Student: The target is the glycerol uptake operon antiterminator regulatory protein from Bacillales.

Target sequence: MSFEGQSILPAVRSMKDFDKMLKTSFQYGVFLDLHVGMLKSVFDYAKKEKRNMFLHLDLIHGLSSDEYATEYICQEIKPYGIISTKGSVIKKARQRGIYATQRIFVIDSSAMKRSIELIHKTDPDYIEVLPGVVPKIIREIGEKTGKPIFAGGLIDTVEEVEASLEAGATAITTSNLDLWKYYDRKNLNN

Starting minibinder: DDDDEEDREIMEQMRALVKILLRRAYARGNEERIRELEKLLEQVERYLDGGDGDFDEIFREVLKFL

Co-folded model of the target and the binder:
């Protein structure tokens, strides 16, 4: 099973929040809102702590989200995977053998159609769908692409998480600490 | 070339997303959020109309609302 049964991918926006993730049993997560100067040390730390972290390339301060930045990241930073809205980033990550997550925004039927076309062109390992609160959209993307789906954005309750998982999402990306606590296997008893 | 077309397509998606976020902000009466999103929509529109603007800066600003 993908992510060893982990239903939540902590979306980590600061090192303070990474320290909180380290107190959980989550093995996989996402770094975002970092700046270029901290990437090496942050990923060295994550590897020391045995965490498999995706890097959201679109939100790195000081680094353009393009194929050259992707080359650098794959060669020097070596994240578990990359997430991006940009198709050129996804194609480059695939060429370099790094897990590639295509981020898409599905706000109406036109966006759905264009997103499906993009996914066919870039052939990502994963899809991240935003906003992640619409189960119908998750189902349709899964049916039309056959790709595993991360659902993210605007998910605030256990009920919303469960609905997205039932619709076929592989995992929910969230920075909501209450959701981290609820889904943390360390807090789950027998 | 291909990068420019992709950037424009992404920015069109950002325009649509900002408009959705604006409708939600109006429905909730969030005056500060409305002002922020209206300013951001202007930046997106100027970019799409062939005006000045940094794609990466605008894109990151939109994503902060997610």
């Amino acid at each position: 099973m993908s992510f060893e049964g982990q239903s939540i991918l902590p979306a980590v926006r600061s090192m303070k929040d990474f320290d909180k993730m380290l107190k959980t049993s989550f093995q996989y997560g996402v770094f975002l809102d970092l700046h270029v100067g901290m990437l090496k040390s942050v990923f060295d730390y994550a590897k020391k702590e045995k965490r498999n972290m995706f890097l959201h390339l679109d939100l790195i301060h000081g680094l353009s989200s393009d194929e050259y930045a992707t080359e650098y990241i794959c060669q020097e930073i070596k994240p578990y995977g990359i997430i991006s809205t940009k198709g050129s980033v996804i194609k480059k990550a695939r060429q370099r053998g790094i897990y590639a997550t295509q981020r898409i925004f599905v706000i109406d039927s036109s966006a759905m159609k264009r997103s499906i076309e993009l996914i066919h062109k870039t052939d990502p390992d994963y899809i991240e769908v935003l906003p992640g609160v619409v189960p119908k959209i998750i189902r349709e993307i899964g049916e039309k692409t056959g790709k595993p789906i991360f659902a993210g954005g605007l998910i605030d309750t256990v009920e919303e998480v469960e609905a997205s998982l039932e619709a076929g999402a592989t995992a929910i990306t969230t920075s909501n600490l209450d959701l981290w606590k609820y889904y943390d296997r360390k807090n789950l008893n027998n | 070339d291909d990068d420019d077309e992709e950037d424009r397509e992404i920015m069109e998606q950002m325009r649509a997303l900002v408009k959705i976020l604006l409708r939600r902000a109006y429905a909730r009466g969030n005056e500060e959020r409305i002002r922020e999103l209206e300013k951001l929509l202007e930046q997106v529109e100027r970019y799409l109309d062939g005006g000045d603007g940094d794609f990466d800066e605008i894109f990151r600003e939109v994503l902060k609302f997610l």

Tutor: Every structure and outcome here is predicted by computation rather than measured.

Student: The first trial is Ile10Lys/Leu66Ile. What happens?

Tutor: In the binder's first helix, Ile10 rests against target Thr85 and Lys86, while Leu66, at the chain's end, meets target Leu130. The pair scores level with the start and is not kept. Ile66 preserves its contact, as a similar hydrophobic residue might, while Lys10 only grazes its neighbours.

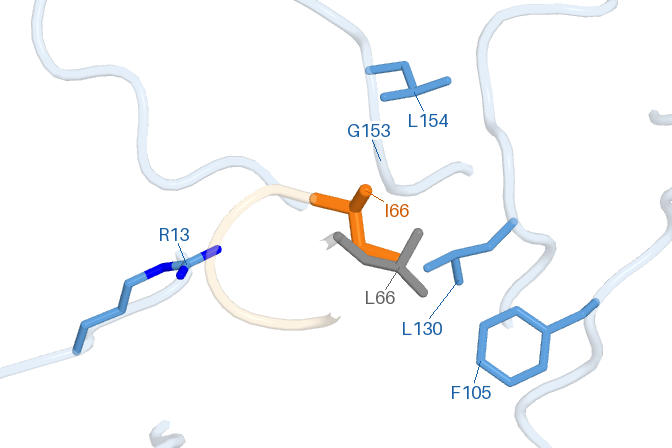
Leu66Ile near target Leu130 and Leu154, with the old side chain gray, the new one orange and target residues blue. These views use one predicted model apiece and draw its polar contacts as dashes; a bond that most other predictions lack is treated as absent in the text.

Student: What about Gln13Met?

Tutor: Binder Gln13, in the first helix, brushes target Phe105 and Ile107. The edit is predicted to be tolerated, but the start remains the best design so far. Methionine sits more fully against Phe105, apparently too small a gain to matter.

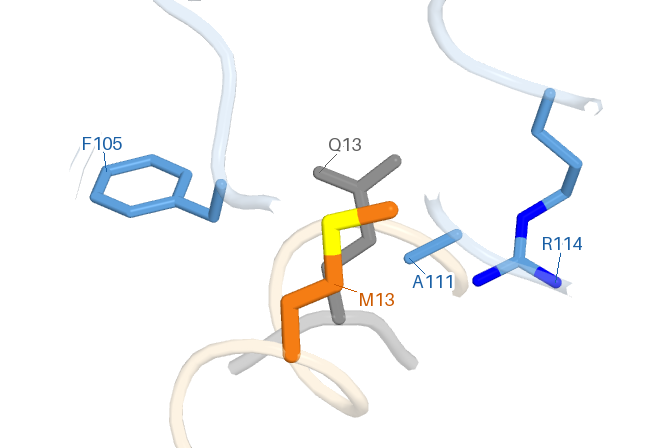
Gln13Met beside target Phe105, Ala111 and Arg114.

Student: And Leu17Ile/Leu63Asp?

Tutor: Leu17, in the binder's first helix, contacts target Phe105 and Ile107; Leu63, in its third, contacts target Leu59 and Phe105. The pair outperforms the start in silico and is carried forward.

Ile17 keeps the same partners. Asp63 still touches Leu59, forms salt bridges with target Arg13 and Arg103, and hydrogen-bonds to that Arg13 through its own backbone. Binder Gln13 also settles against Phe105. A carboxylate between two arginines is the likely explanation, though this trial cannot separate the edits.

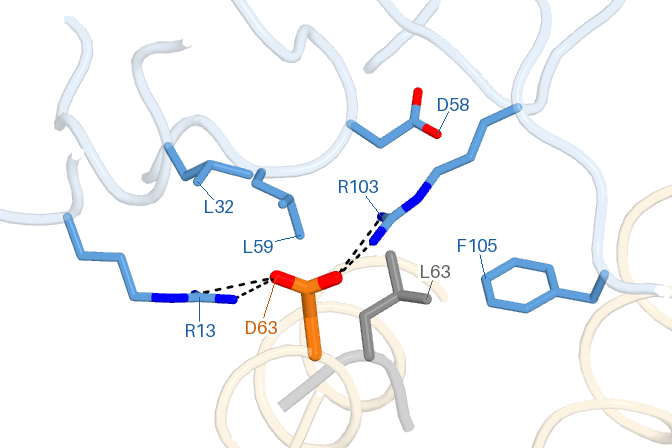
Leu63Asp among target Arg13, Leu59, Arg103 and Phe105.

Student: How does Asp7Gln/Phe59Val fare?

Tutor: Binder Asp7, in the first helix, forms a salt bridge with target Lys86. Binder Phe59, in the third, lies against target Asp58, Leu59 and Phe105. The variant scores about even with the best design so far and is set aside. Both new side chains make only faint contact, and binder Glu6 no longer leans on Lys86. The contacts don't explain why these losses cost so little.

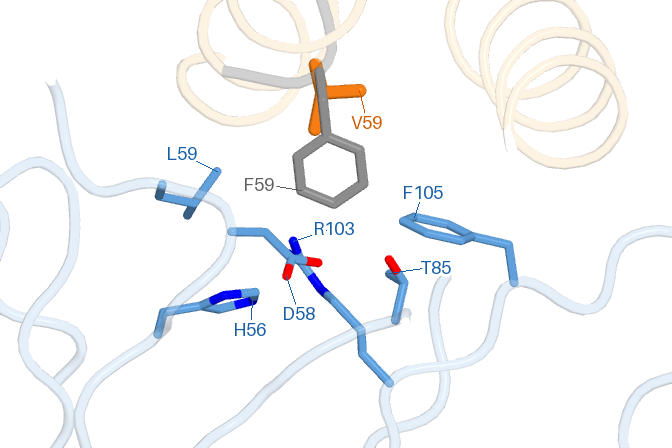
Phe59Val near target Asp58, Leu59 and Phe105.

Student: What does Arg24Tyr/Phe65Val do?

Tutor: Arg24, in the binder's first helix, makes a salt bridge with target Asp156, and Phe65, in its third, skims target Leu154. Together the edits are predicted to be damaging, so both are dropped. Neither replacement holds a lasting contact with the target. Losing the charge pair is a plausible cause, but the smaller side chain at 65 may contribute.

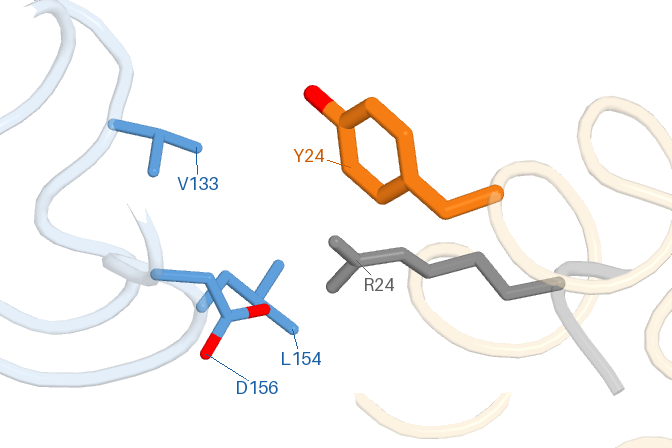
Arg24Tyr with target Val133, Leu154 and Asp156.

Student: What comes of Glu6Gln/Gln13Arg?

Tutor: Binder Glu6, early in the first helix, touches target Lys86 and hydrogen-bonds to the backbone of target Gly87; Gln13 meets target Phe105. The result matches the best design so far, which stays.

Gln6 retains only glancing contacts. The binder's new arginine reaches target Phe105, Ile107 and Ala111 and hydrogen-bonds to target Ser115 and the Phe105 backbone, but it also approaches positively charged target Arg114. Gains and penalties may cancel.

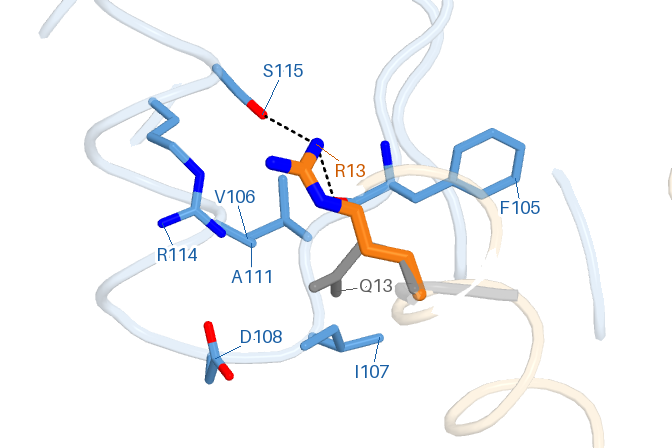
Gln13Arg among target Phe105, Ile107, Ala111, Arg114 and Ser115.

Student: And Asp2Glu?

Tutor: Asp2, at the binder's beginning, has no persistent target partner. The edit is predicted to be neutral and is not retained. Glutamate finds no partner either, so keeping the same charge outside the interface probably changes little.

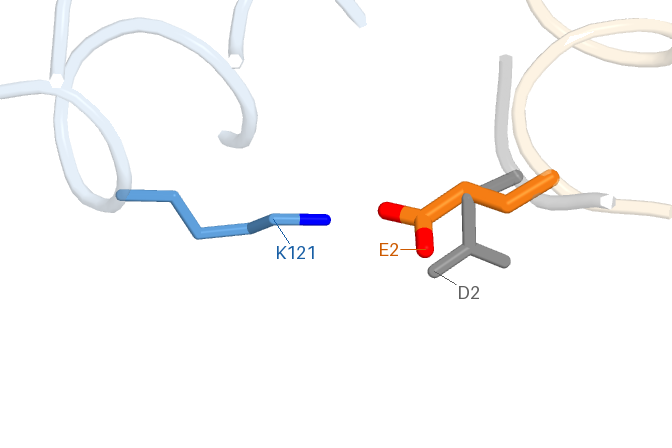
Asp2Glu with target Lys121.

Student: How about Phe59Leu/Lys64Phe?

Tutor: Binder Phe59 contacts target Asp58, Leu59 and Phe105, while Lys64, on the same helix, just reaches target Arg13 and Asp33. This pair scores neither above nor below the best design so far and is left behind.

The new leucine keeps Asp58 and Phe105, and Phe64 grazes target Arg13. Binder Ile17 and Leu66 pick up target Pro131 and Gly153, respectively, as Glu6 eases off target Lys86. As with valine, a smaller hydrophobic residue seems able to stand in for phenylalanine at 59.

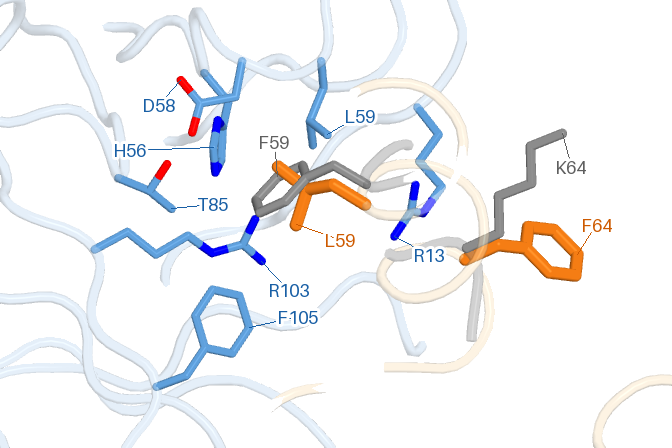
Phe59Leu/Lys64Phe near target Arg13, Asp58, Leu59 and Phe105.

Student: What happens with Glu9Arg/Ile10His?

Tutor: These first-helix binder residues touch the target only lightly at this stage, Glu9 at Arg114 and Ile10 at Thr85. The edits are predicted to be tolerated, without displacing the best design so far.

Arg9 lies against Arg114 despite their like charges, and His10 has no stable contact. Binder Gln13 gains a hydrogen bond to the target Phe105 backbone, while Leu66 loses its backbone bond with target Leu154 and Glu6 slips from target Lys86. These contacts offer no clear reason for the even result.

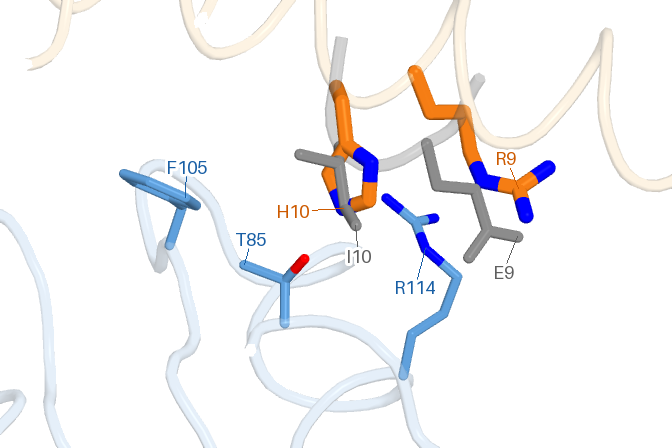
Glu9Arg/Ile10His beside target Thr85, Phe105 and Arg114.

Student: And Phe59Tyr?

Tutor: The binder's Phe59 ring sits against target Asp58, Leu59 and Phe105. Tyrosine scores above the best design so far and is adopted.

It keeps those partners, adds target Thr85 and hydrogen-bonds to target Arg103, although binder Glu6 loosens from target Lys86. This single edit earns the credit. Neither valine nor leucine brings a gain in its paired trial, which suggests that the benefit comes from a hydroxyl held by the ring within reach of the arginine.

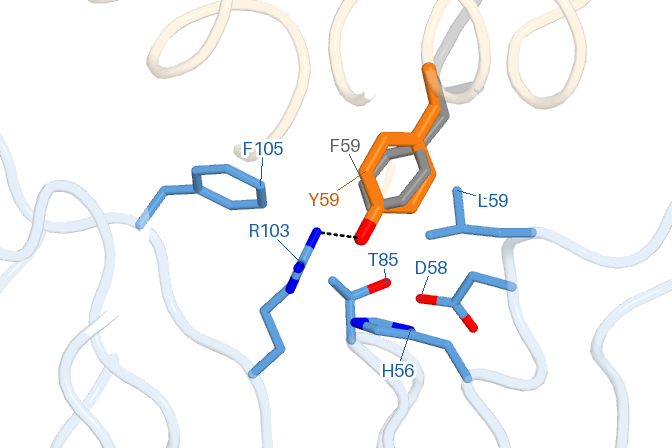
Phe59Tyr among target Asp58, Leu59, Thr85, Arg103 and Phe105.

Student: What does Asp63Ile do?

Tutor: Binder Asp63 forms salt bridges with target Arg13 and Arg103 and touches target Leu59. The variant underperforms in silico, so aspartate stays.

Isoleucine keeps the backbone hydrogen bond to target Arg13 and meets target Phe105, but both salt bridges vanish. Other contacts shift both ways: binder Leu66 gains contact with target Leu154, for instance, while Gln13 and Arg24 lose hydrogen bonds to the target backbone. This site appears to prefer negative charge to hydrophobic bulk, consistent with the earlier replacement of leucine.

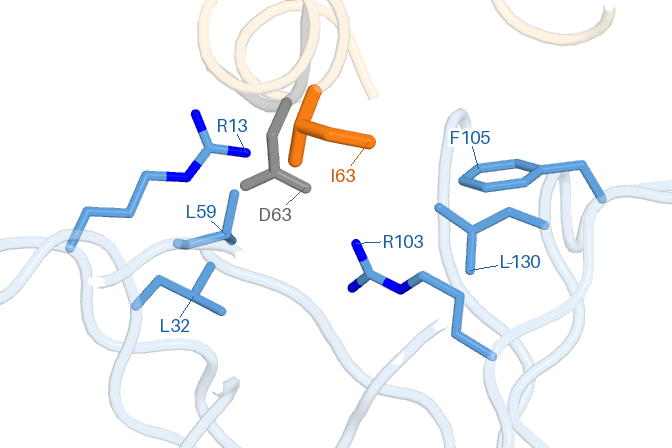
Asp63Ile near target Arg13, Leu59, Arg103 and Phe105.

Student: How does Glu6His/Ile17Met turn out?

Tutor: Binder Glu6 now only brushes target Thr85, Lys86, Gly87 and Leu118. Ile17 lies on target Phe105, Ile107, Pro131 and Leu154. The pair is predicted to be advantageous and becomes the best design so far.

His6 rests against Thr85, and Met17 trades Ile107 for target Leu130 while keeping the rest. Flexible methionine may fit this hydrophobic patch better, or histidine may seat the helix's start better; neither is tested alone.

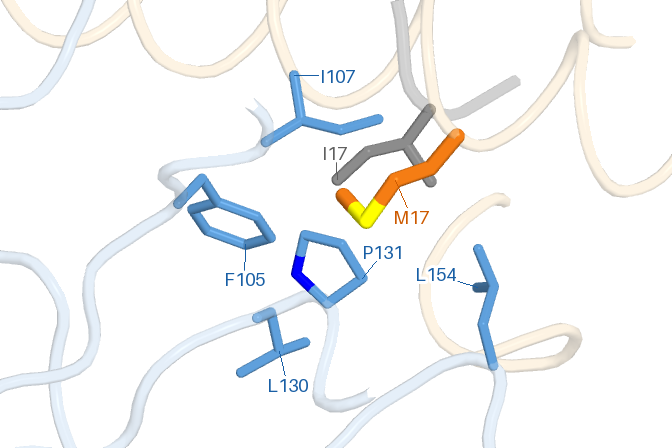
Ile17Met among target Phe105, Ile107, Leu130, Pro131 and Leu154.

Student: What about Gln13Lys/Arg24Phe?

Tutor: Binder Gln13 touches target Phe105 and Ala111 and hydrogen-bonds to the target Ile107 backbone. Arg24 bonds to the target Leu154 backbone and forms salt bridges with target Asp156 and Glu160. The variant scores below the best design so far and is discarded.

Lys13 contacts Phe105 and Ile107 but brings its positive charge near target Arg114, and Phe24 merely rests on Leu154. Binder His6 and Arg60 gain hydrogen bonds, while Asp7, Glu9 and Met17 lose contacts. Both trials removing Arg24 fare worse, hinting that its salt bridges matter, though each includes another edit.

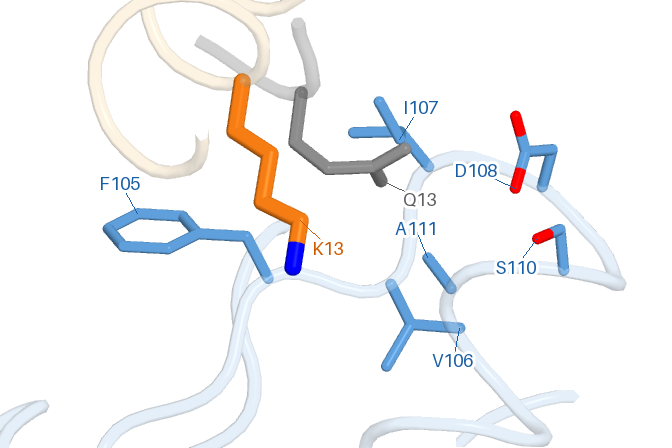
Gln13Lys beside target Phe105, Ile107 and Ala111.

Student: And Leu21Gln?

Tutor: Leu21, in the binder's first helix, leans on target Leu154. Glutamine is predicted to be tolerated but is not taken up. It keeps that contact, and binder Arg60 gains one with target His61. Position 21 seems not to require a fully hydrophobic side chain.

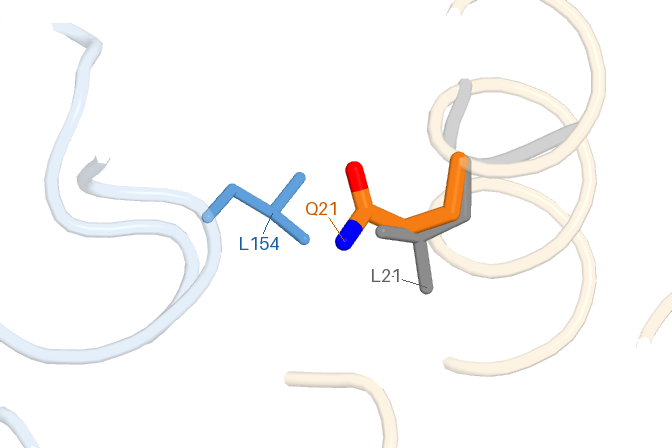
Leu21Gln beside target Leu154.

Student: What does Asp2Glu do in this background?

Tutor: Binder Asp2 still has no regular contact with the target. The edit scores on a par with the best design so far, which is unchanged. Glu2 is likewise unengaged, probably too far away to matter.

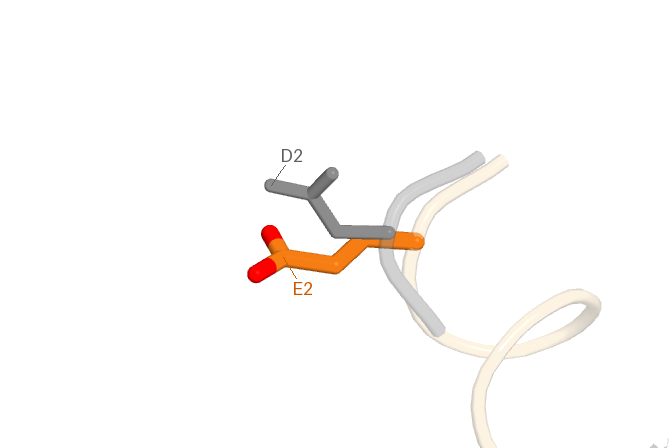
Asp2Glu, with no target residue close enough to be drawn.

Student: Which design is best overall?

Tutor: The one carrying Glu6His/Leu17Met/Phe59Tyr/Leu63Asp. It scores far above the start, and its interface is predicted with confidence.

Final sequence: DDDDEHDREIMEQMRAMVKILLRRAYARGNEERIRELEKLLEQVERYLDGGDGDFDEIYREVDKFL

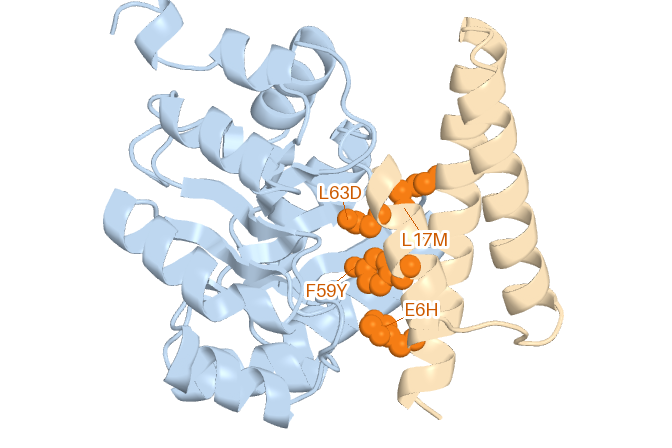
The final complex, with the target pale blue, the binder pale orange and side chains that differ from the start as orange spheres.

Student: What does this target want from a binder?

Tutor: The predictions favor a hydrophobic centre bordered by matched polar groups. Binder Ile10, Met14 and Met17 cover target Phe105, with Met17 extending to target Leu130, Pro131 and Leu154. Methionine at 17 is favored together with histidine at 6, which meets target Thr85.

The clearest preferences lie in the binder's third helix: aspartate at 63 to pair with target Arg13 and Arg103, and tyrosine at 59 to combine ring contacts with a hydrogen bond to Arg103. Less certainly, arginine is favored at 24, facing target Asp156 and Glu160.

Binder positions 2 and 21 accept the replacements tried, and extra contacts at 13 bring no evident gain. Above all, the predictions argue against swapping the charged side chains at 63 and probably 24 for hydrophobic or aromatic ones, even when the replacement still touches the target.